# Side-chain replacements in a minibinder against a Yqey-like protein

The binder covers a mostly helical surface of a Yqey-like protein from unclassified Alphaproteobacteria, where nonpolar side chains lie among charged and polar ones. It is a 65-residue minibinder that presents two helices to this surface. All complexes are modeled, and every binding outcome is a prediction, not a measurement.

Target sequence, possibly a single domain: MLKQEITSALTRLMKKQDKVSVNTIRLILAVIKDKEISMRSNGSSNEITDNEIFLLLRNMINQRQDSIILYKQGKREELAKQENNEIKVIEQFLSKQLNNNEIESACKEAVSNSAVNVQGDIDKIMNELKHKFLGRIDMTKARTHIKKLLSENIK

Starting binder sequence: MSRRERREYFRELFLEVAKYHRRAQELYDKYPPGSPEAREAERLYLEFVRKRRKLLAEMRAAAAQ

Structure prediction before any mutation:
Amino acid sequence: MLKQEITSALTRLMKKQDKVSVNTIRLILAVIKDKEISMRSNGSSNEITDNEIFLLLRNMINQRQDSIILYKQGKREELAKQENNEIKVIEQFLSKQLNNNEIESACKEAVSNSAVNVQGDIDKIMNELKHKFLGRIDMTKARTHIKKLLSENIK
Amino acid sequence: MSRRERREYFRELFLEVAKYHRRAQELYDKYPPGSPEAREAERLYLEFVRKRRKLLAEMRAAAAQ
């Protein structure tokens, strides 16, 4: 399970004294714990799934990409570099993600298989992609592709 | 507010929230696993995550106006 892999990596990286990686993994585990607390507050007793963890890791990368832009605009390159180093650690746990071409193909297939040609049903198509790929798909990029495909079909 | 003023505003808020992260790292560097201070560091990591998520949501909402 991905959570156990992340926890095992923490122990290994502490022995190597890799402070950047250790700190980043502790952030990942904090994000996972925050999600688990939220799930229990909503009445779920289920353990967090690998799919849910992939989505959290993708979001962590998106957050860091935003902060890098802000730090560079303020000439804080050292802070931007720190954020980039965290992204590299997070990416180590995101193997098997669909690339841009695979995302585009999956979106085309999902729109083609749907009877929906209206923007209002995009969430139905997005939910189908989420279940089919179990967190291996960047949902932000997928939504962009589906919006474009649906707008081309509405004429 | 100008786009520059908005970016400076959020940059300062990101820096303030980052203090939770740095304090948690300091506690983990100084105290062993299982200590009361390590448990506090875990709480500070969680606080950092929550505040950063809220701050990012606010920044994205402001950009969408």
């Amino acid at each position: 399970m991905l959570k156990q892999e992340i926890t095992s990596a923490l122990t290994r990286l502490m022995k190597k004294q890799d402070k950047v990686s250790v700190n980043t993994i502790r952030l990942i585990l904090a994000v996972i714990k925050d999600k688990e607390i939220s799930m229990r507050s909503n009445g779920s007793s289920n353990e967090i799934t690998d799919n849910e963890i992939f989505l959290l890791l993708r979001n962590m990368i998106n957050q860091r990409q935003d902060s890098i832009i802000l730090y560079k605009q303020g000439k804080r390159e050292e802070l931007a570099k720190q954020e980039n180093n965290e992204i590299k650690v997070i990416e180590q746990f995101l193997s098997k993600q669909l690339n841009n071409n695979e995302i585009e193909s999956a979106c085309k297939e999902a729109v083609s298989n749907s009877a929906v040609n209206v923007q209002g049903d995009i969430d139905k198509i997005m939910n189908e992609l989420k279940h089919k790929f179990l967190g291996r798909i960047d949902m932000t990029k997928a939504r962009t592709h589906i919006k474009k495909l649906l707008s081309e079909n509405i004429k | 507010m100008s786009r520059r003023e908005r970016r400076e505003y959020f940059r300062e808020l990101f820096l303030e929230v980052a203090k939770y992260h740095r304090r948690a790292q300091e506690l983990y560097d100084k105290y062993p696993p299982g200590s009361p201070e390590a448990r506090e560091a875990e709480r500070l990591y969680l606080e950092f995550v929550r505040k950063r998520r809220k701050l990012l949501a606010e920044m994205r909402a402001a950009a969408a106006q």

Each step modifies the best design so far. Residues belong to the binder unless identified as the target's.

## 1. Position 18

The first replacement is A to I at position 18, where the first helix has no steady target contact. The variant is predicted to be a far worse binder than the starting design. I18 reaches target L79, a contact that does not explain the loss. The branched side chain may crowd a space suited to alanine.

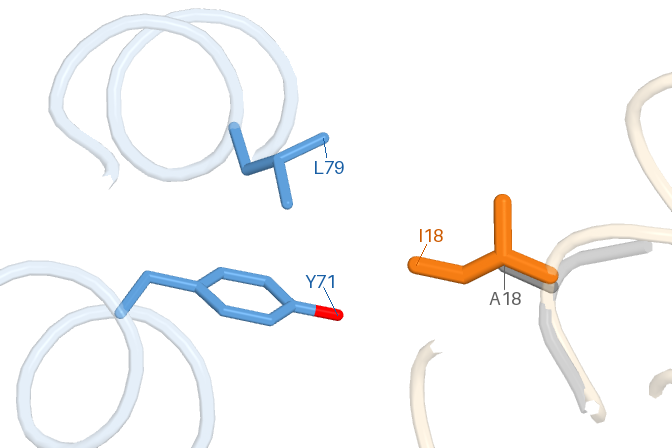
A to I at position 18 near target Y71 and L79, with the old side chain gray, the new one orange and target residues blue. Only one of the repeated predictions is pictured each time, with dashes for its possible hydrogen bonds; the text counts only contacts that most of the models share.

## 2. Position 25

Q to N at position 25 shortens a side chain resting against target N23. Predicted binding deteriorates. N25 still touches that residue, so the contacts offer no clear reason.

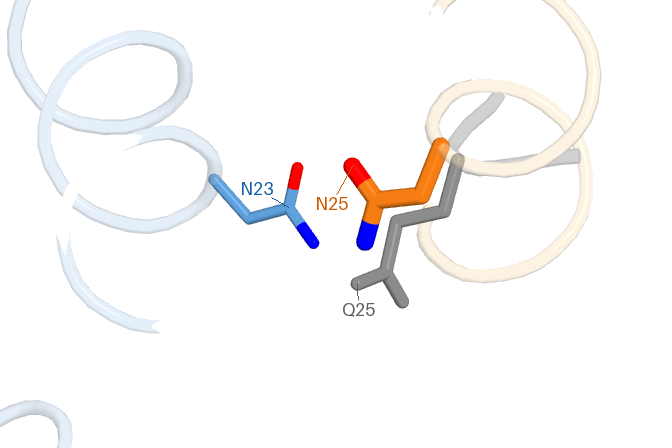
Q to N at position 25 beside target N23.

## 3. Position 56

L to H at position 56 alters a second-helix residue lying against target Q63. The modeled association is stronger than in the starting design, and H56 is carried forward. Histidine keeps the contact, while R50 now packs against target D34. A polar ring may suit these polar surroundings better than leucine.

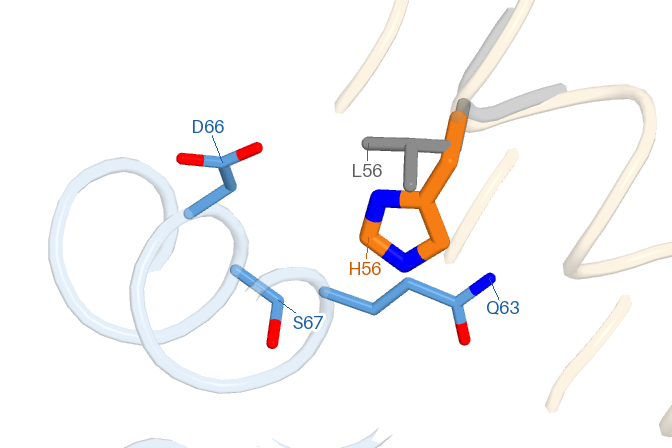
L to H at position 56 with target Q63, D66 and S67.

## 4. Positions 14, 25, 28 and 56

This step combines F to L at position 14, Q to N at 25, Y to L at 28 and H to L at 56. The old residues touch target L70 and Y71, N23, R26 and Q63, respectively. We would expect weaker binding than with the best design so far.

L14 loses target L70, and Y45 loses its hydrogen bond to target N23, although N25 gains one to target R26. Undoing step 3 probably contributes.

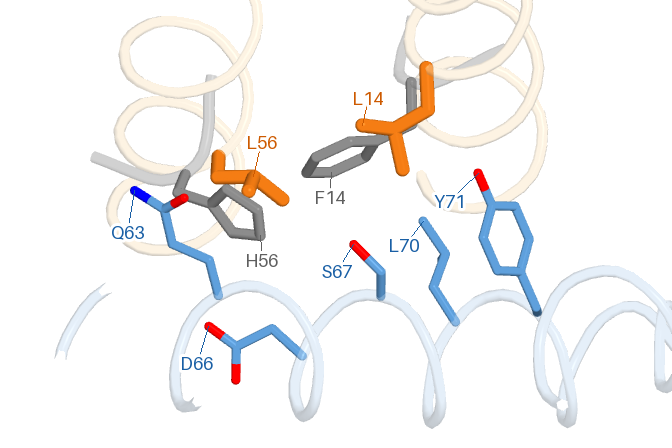
H to L at position 56 and F to L at 14 with target Q63, D66, S67, L70 and Y71.

## 5. Positions 25, 42, 52 and 53

Q to N at position 25, beside target N23, accompanies E to D at 42 and R to K at 52 and 53. E42, R52 and R53 form salt bridges with target K33, E83 and D34, respectively, and R52 also hydrogen-bonds to target S67. The predicted interaction suffers.

Both lysines keep their bridges, but D42 loses its partner and K52 misses target S67. Preserving charge may be insufficient when reach changes.

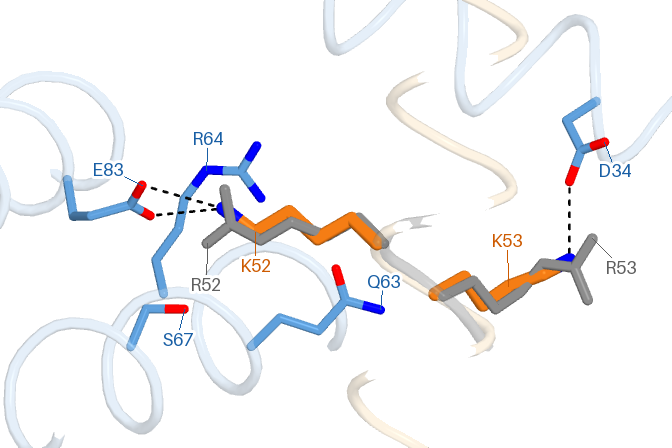
R to K at positions 52 and 53 with target D34, S67 and E83.

## 6. Position 45

Y to F at position 45 removes the hydroxyl from a residue that hydrogen-bonds to target N23 and packs against target R26 and L27. The variant is predicted to bind worse than the best design so far. The ring keeps its packing, and H21 and Q25 take up hydrogen bonds to target N23. These apparently do not make up for the hydroxyl.

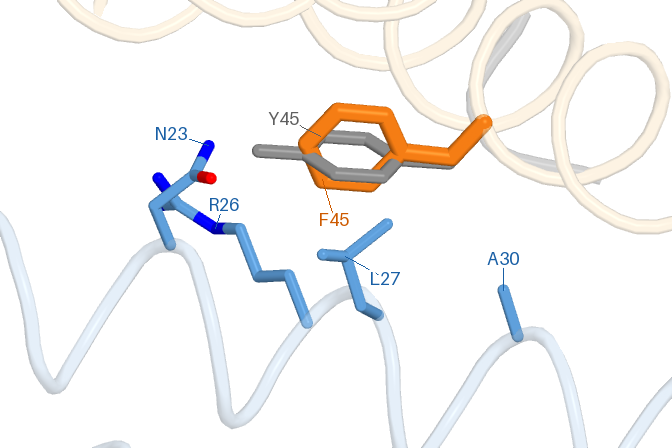
Y to F at position 45 with target N23, R26, L27 and A30.

## 7. Positions 42, 45, 46 and 48

The replacements are E to D at position 42, Y to F at 45, L to M at 46 and F to L at 48. The old residues engage target K33, the N23/R26/L27 patch, D34 and L27, respectively. Predicted binding deteriorates sharply.

M46 adds contacts with target A30 and K33, but D42 and L48 disengage and the position 45 hydrogen bond disappears. These losses plausibly outweigh the gain.

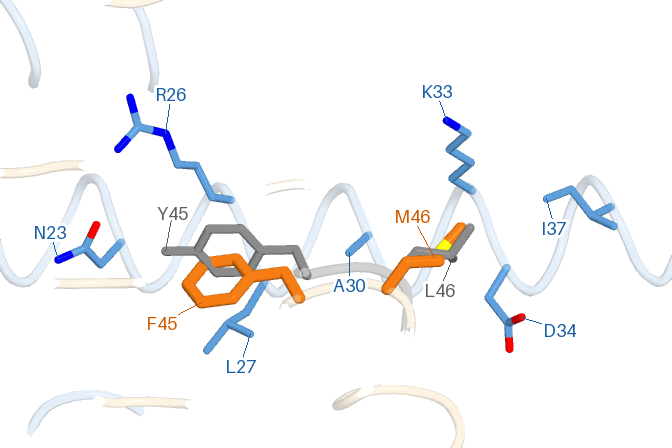
Y to F at position 45 and L to M at 46 with target N23, R26, L27, A30, K33 and D34.

## 8. Positions 21, 29, 45 and 52

H to D at position 21 and Y to F at 45 alter two partners of target L27. They come with D to Y at 29, which grazes target K19, and R to I at 52, which bonds to target S67 and E83. The modeled association is much weaker than in the best design so far.

The binder shifts, and of the four new residues only F45 holds a steady contact. Placing a charge near leucine and removing a salt bridge could both contribute.

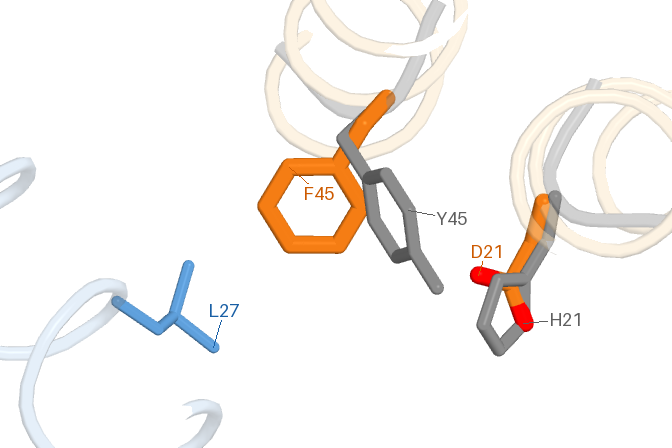
Y to F at position 45 and H to D at 21 near target L27, with the old binder laid onto the new pose.

## 9. Positions 10, 14, 15 and 50

This step makes F to W at position 10, F to L at 14, L to R at 15 and R to K at 50. F14 packs against target L70 and Y71, F10 and L15 brush that region, and R50 pairs with target D34. We would expect much weaker binding.

R15 sits near the positive target R76, and K50 touches target D34 without a salt bridge. Poorer charge matching is a likely cause.

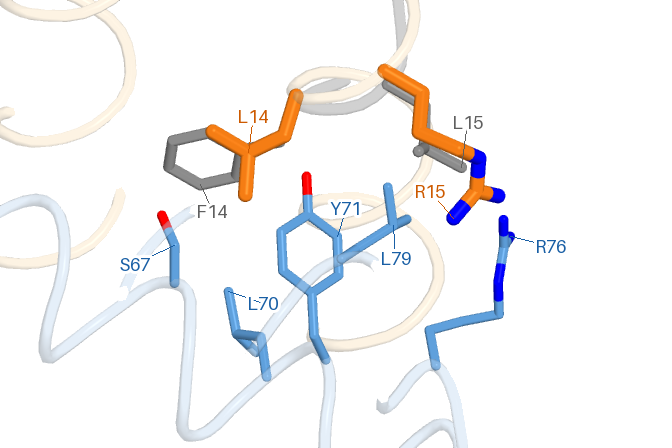
F to L at position 14 and L to R at 15 with target L70, Y71, R76 and L79.

## 10. Positions 10, 11, 14 and 28

The replacements are F to I at position 10, R to Y at 11, F to L at 14 and Y to F at 28. The first three lie around target L70, whose backbone accepts a hydrogen bond from R11, while Y28 rests on target R26. The predicted interaction suffers greatly.

Packing largely survives, but Y11 lacks the backbone bond and Y45 loses its bond to target N23. Those polar losses may matter.

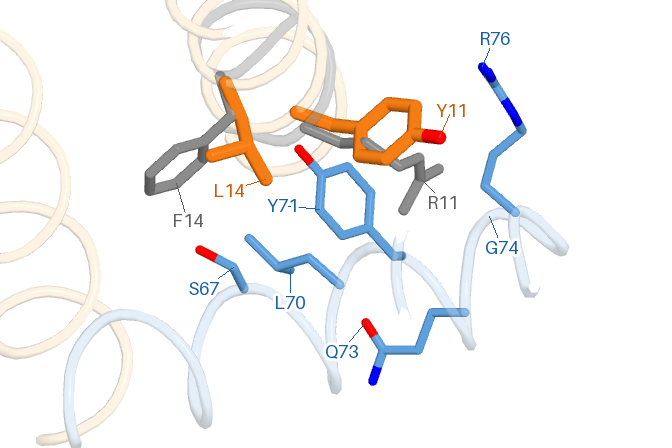
R to Y at position 11 and F to L at 14 with target S67, L70, Y71 and G74.

## 11. Positions 14, 45, 49 and 56

This step makes F to Y at position 14, Y to A at 45, V to L at 49 and H to R at 56. The old residues cover target L70/Y71, N23/R26/L27, A30/V31 and Q63, respectively. The variant is predicted to be a far worse binder. The model cannot place it reliably, so its contacts are unknown, though losing the Y45 ring is a plausible factor.

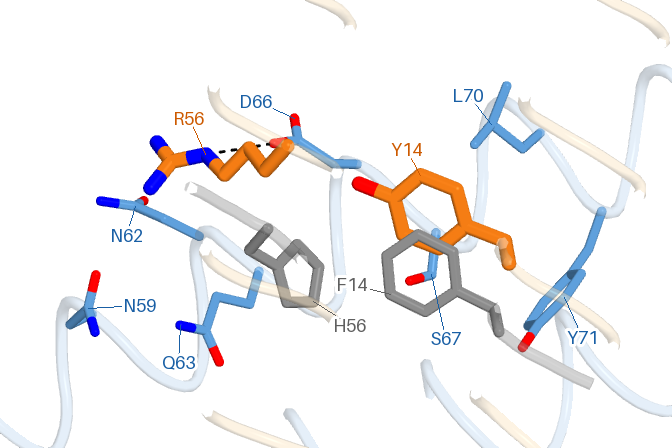
H to R at position 56 and F to Y at 14 with target Q63, D66, L70 and Y71.

## 12. Positions 11, 28, 48 and 52

The replacements are R to Q at position 11, Y to F at 28, F to W at 48 and R to L at 52. The old residues engage target L70/Y71/G74, R26, L27 and S67/E83, respectively. Predicted binding deteriorates sharply.

The binder repositions, with W48 against target R64 and L52 against target Q63, while Q11 keeps the backbone bond. As in step 8, the shift accompanies loss of R52, suggesting an anchoring role.

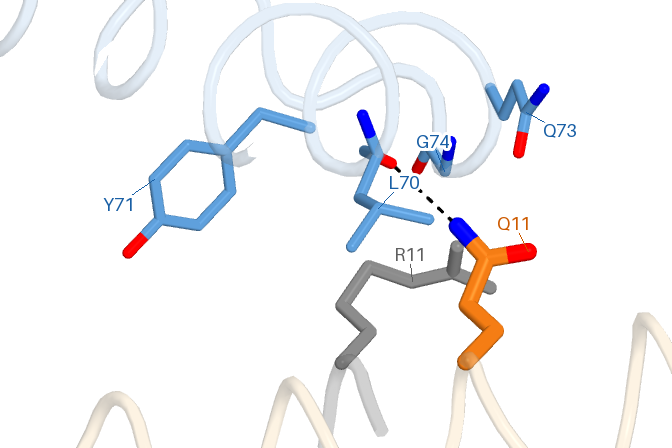
R to Q at position 11 with target L70, Y71, Q73 and G74.

## 13. Position 59

M to Y at position 59 changes a residue resting on target D66. The modeled association is about as strong as in the best design so far, which is retained. Y59 also reaches target L70, but this extra contact brings no evident benefit alone.

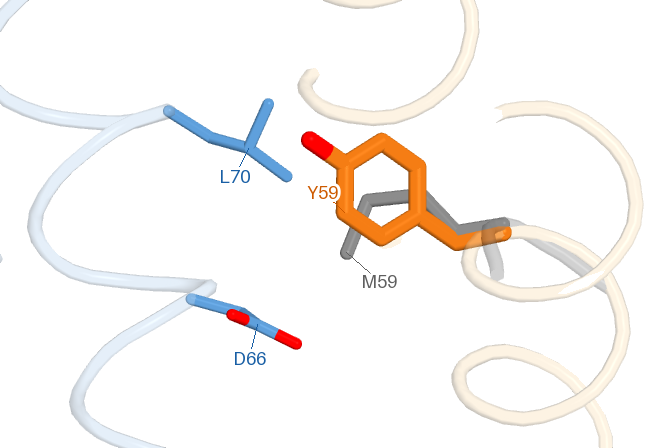
M to Y at position 59 with target D66 and L70.

## 14. Positions 7, 14, 25 and 59

R to D at position 7 alters a residue that touches target L70 and hydrogen-bonds to target Q73. It comes with F to L at 14, Q to N at 25 and M to Y at 59, which face target L70/Y71, N23 and D66, respectively. We would expect stronger binding, and all four replacements are carried forward.

D7 keeps only target L70, which Y59 also reaches. L14 lies against target S67 and Y71, L15 settles on target Y71, and Y45 now bonds to the backbone of target N23. Alone, N25 was unfavorable and Y59 neutral, so the gain may reflect collective repacking and cannot be assigned to one replacement.

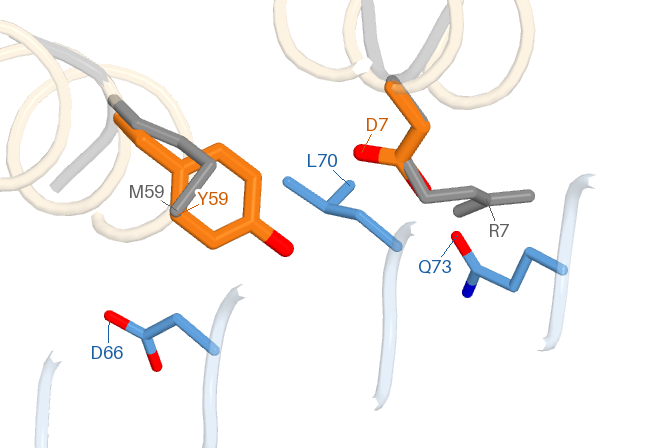
R to D at position 7 and M to Y at 59 with target D66, L70 and Q73.

## 15. Positions 14, 15, 50 and 53

L to V at position 14 and L to M at 15 alter two partners of target Y71. R to E at 50 and R to K at 53 alter both salt bridges to target D34. The predicted interaction suffers greatly.

V14 loses target S67, M15 adds target L79, and K53 keeps its bridge. E50 brings negative charge beside target D34, making repulsion a likely contributor.

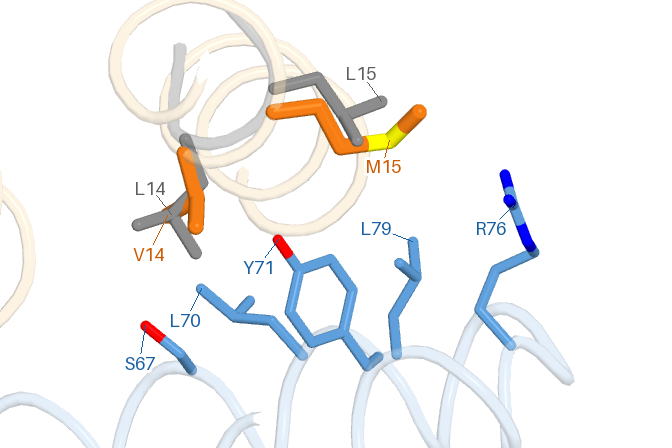
L to M at position 15 and L to V at 14 with target S67, Y71 and L79.

## 16. Positions 7, 14, 53 and 60

The replacements are D to F at position 7, L to K at 14, R to K at 53 and R to T at 60. D7 touches target L70, L14 touches target S67 and Y71, and the arginines bridge to target D34 and D66. The variant is predicted to bind far worse than the best design so far.

K14 hydrogen-bonds to target S67, but both bridges vanish and R11 loses its backbone bond. Together these losses probably dominate.

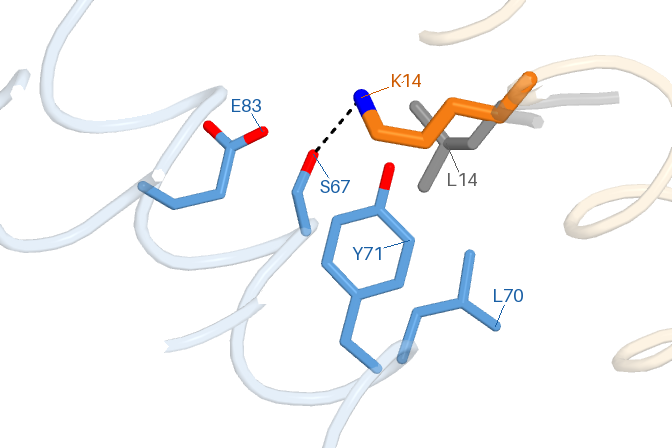
L to K at position 14 with target S67, L70, Y71 and E83.

## 17. Positions 25, 28, 52 and 56

This step makes N to R at position 25, Y to F at 28, R to N at 52 and H to L at 56. The old residues contact target N23, R26, R64/S67/E83 and Q63/D66, respectively. Predicted binding deteriorates sharply.

The binder shifts, with R25 pairing with target E83 and E86 and N52 bonding to target Q63. These new contacts apparently cannot replace the original arrangement.

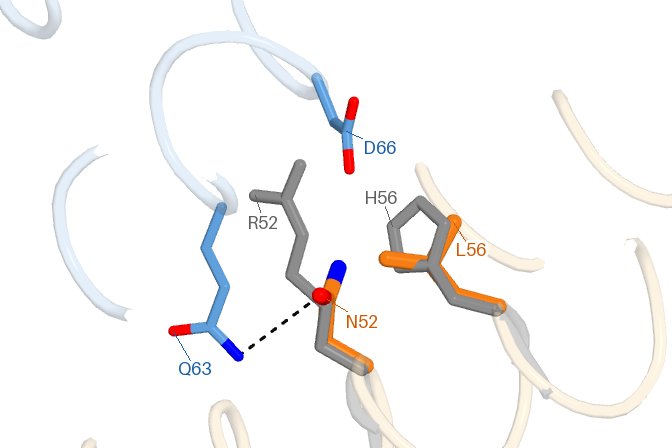
R to N at position 52 and H to L at 56 near target Q63 and D66, with the old binder laid onto the new pose.

## 18. Positions 10, 15, 28 and 60

The replacements are F to G at position 10, L to A at 15, Y to L at 28 and R to L at 60. F10 grazes target L70, L15 and Y28 pack against target Y71 and R26, and R60 bridges to target D66. The modeled association is much weaker than in the best design so far.

A15 and L60 keep only marginal contact. Reduced packing, the missing bridge and a helix-weakening glycine may all contribute.

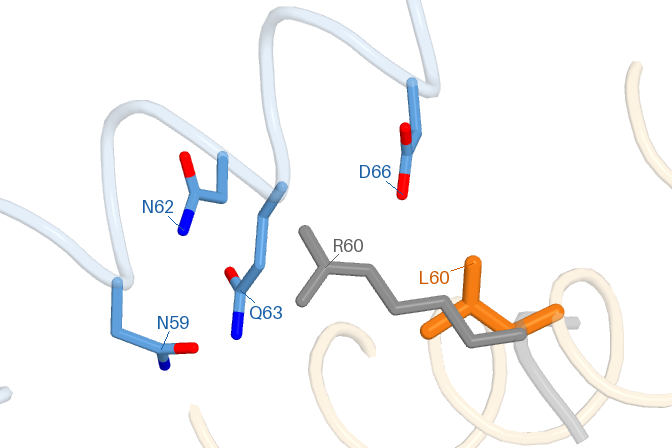
R to L at position 60 with target N62, Q63 and D66.

## What the predictions favor

The best design overall comes from step 14 and carries D7, L14, N25, H56 and Y59. It has a confidently modeled interface and is predicted to bind far better than the starting design.

Final binder sequence: MSRRERDEYFRELLLEVAKYHRRANELYDKYPPGSPEAREAERLYLEFVRKRRKLHAEYRAAAAQ

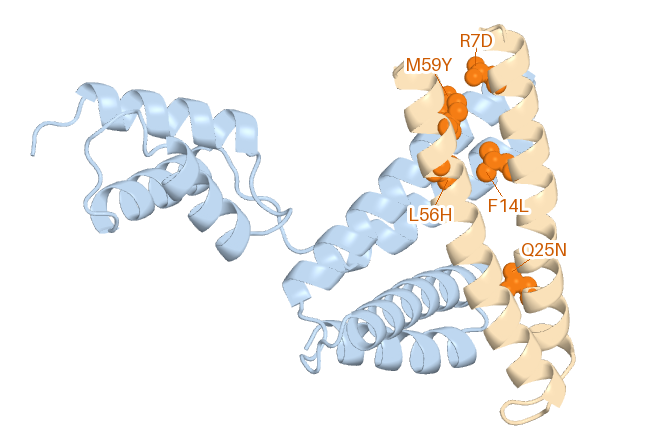
The final complex, with the target pale blue, the binder pale orange and side chains that differ from the start as orange spheres.

The predictions favor nonpolar packing supported by long, charge-matched side chains. Y45, F48 and V49 cover the patch around target L27, A30 and V31, with the Y45 hydroxyl bonding to target N23. L14 and L15 cover target Y71, and R11 bonds to the backbone of target L70. Arginines at 50 and 53 meet target D34, R52 meets target S67 and E83, R60 meets target D66, and E42 reaches target K33. Histidine is preferred to leucine at 56.

Single replacements argue against isoleucine at 18 and phenylalanine at 45. Combined replacements, less conclusively, argue against shortening the salt-bridging residues, removing the charge at 52, or placing like charges beside target D34 or R76.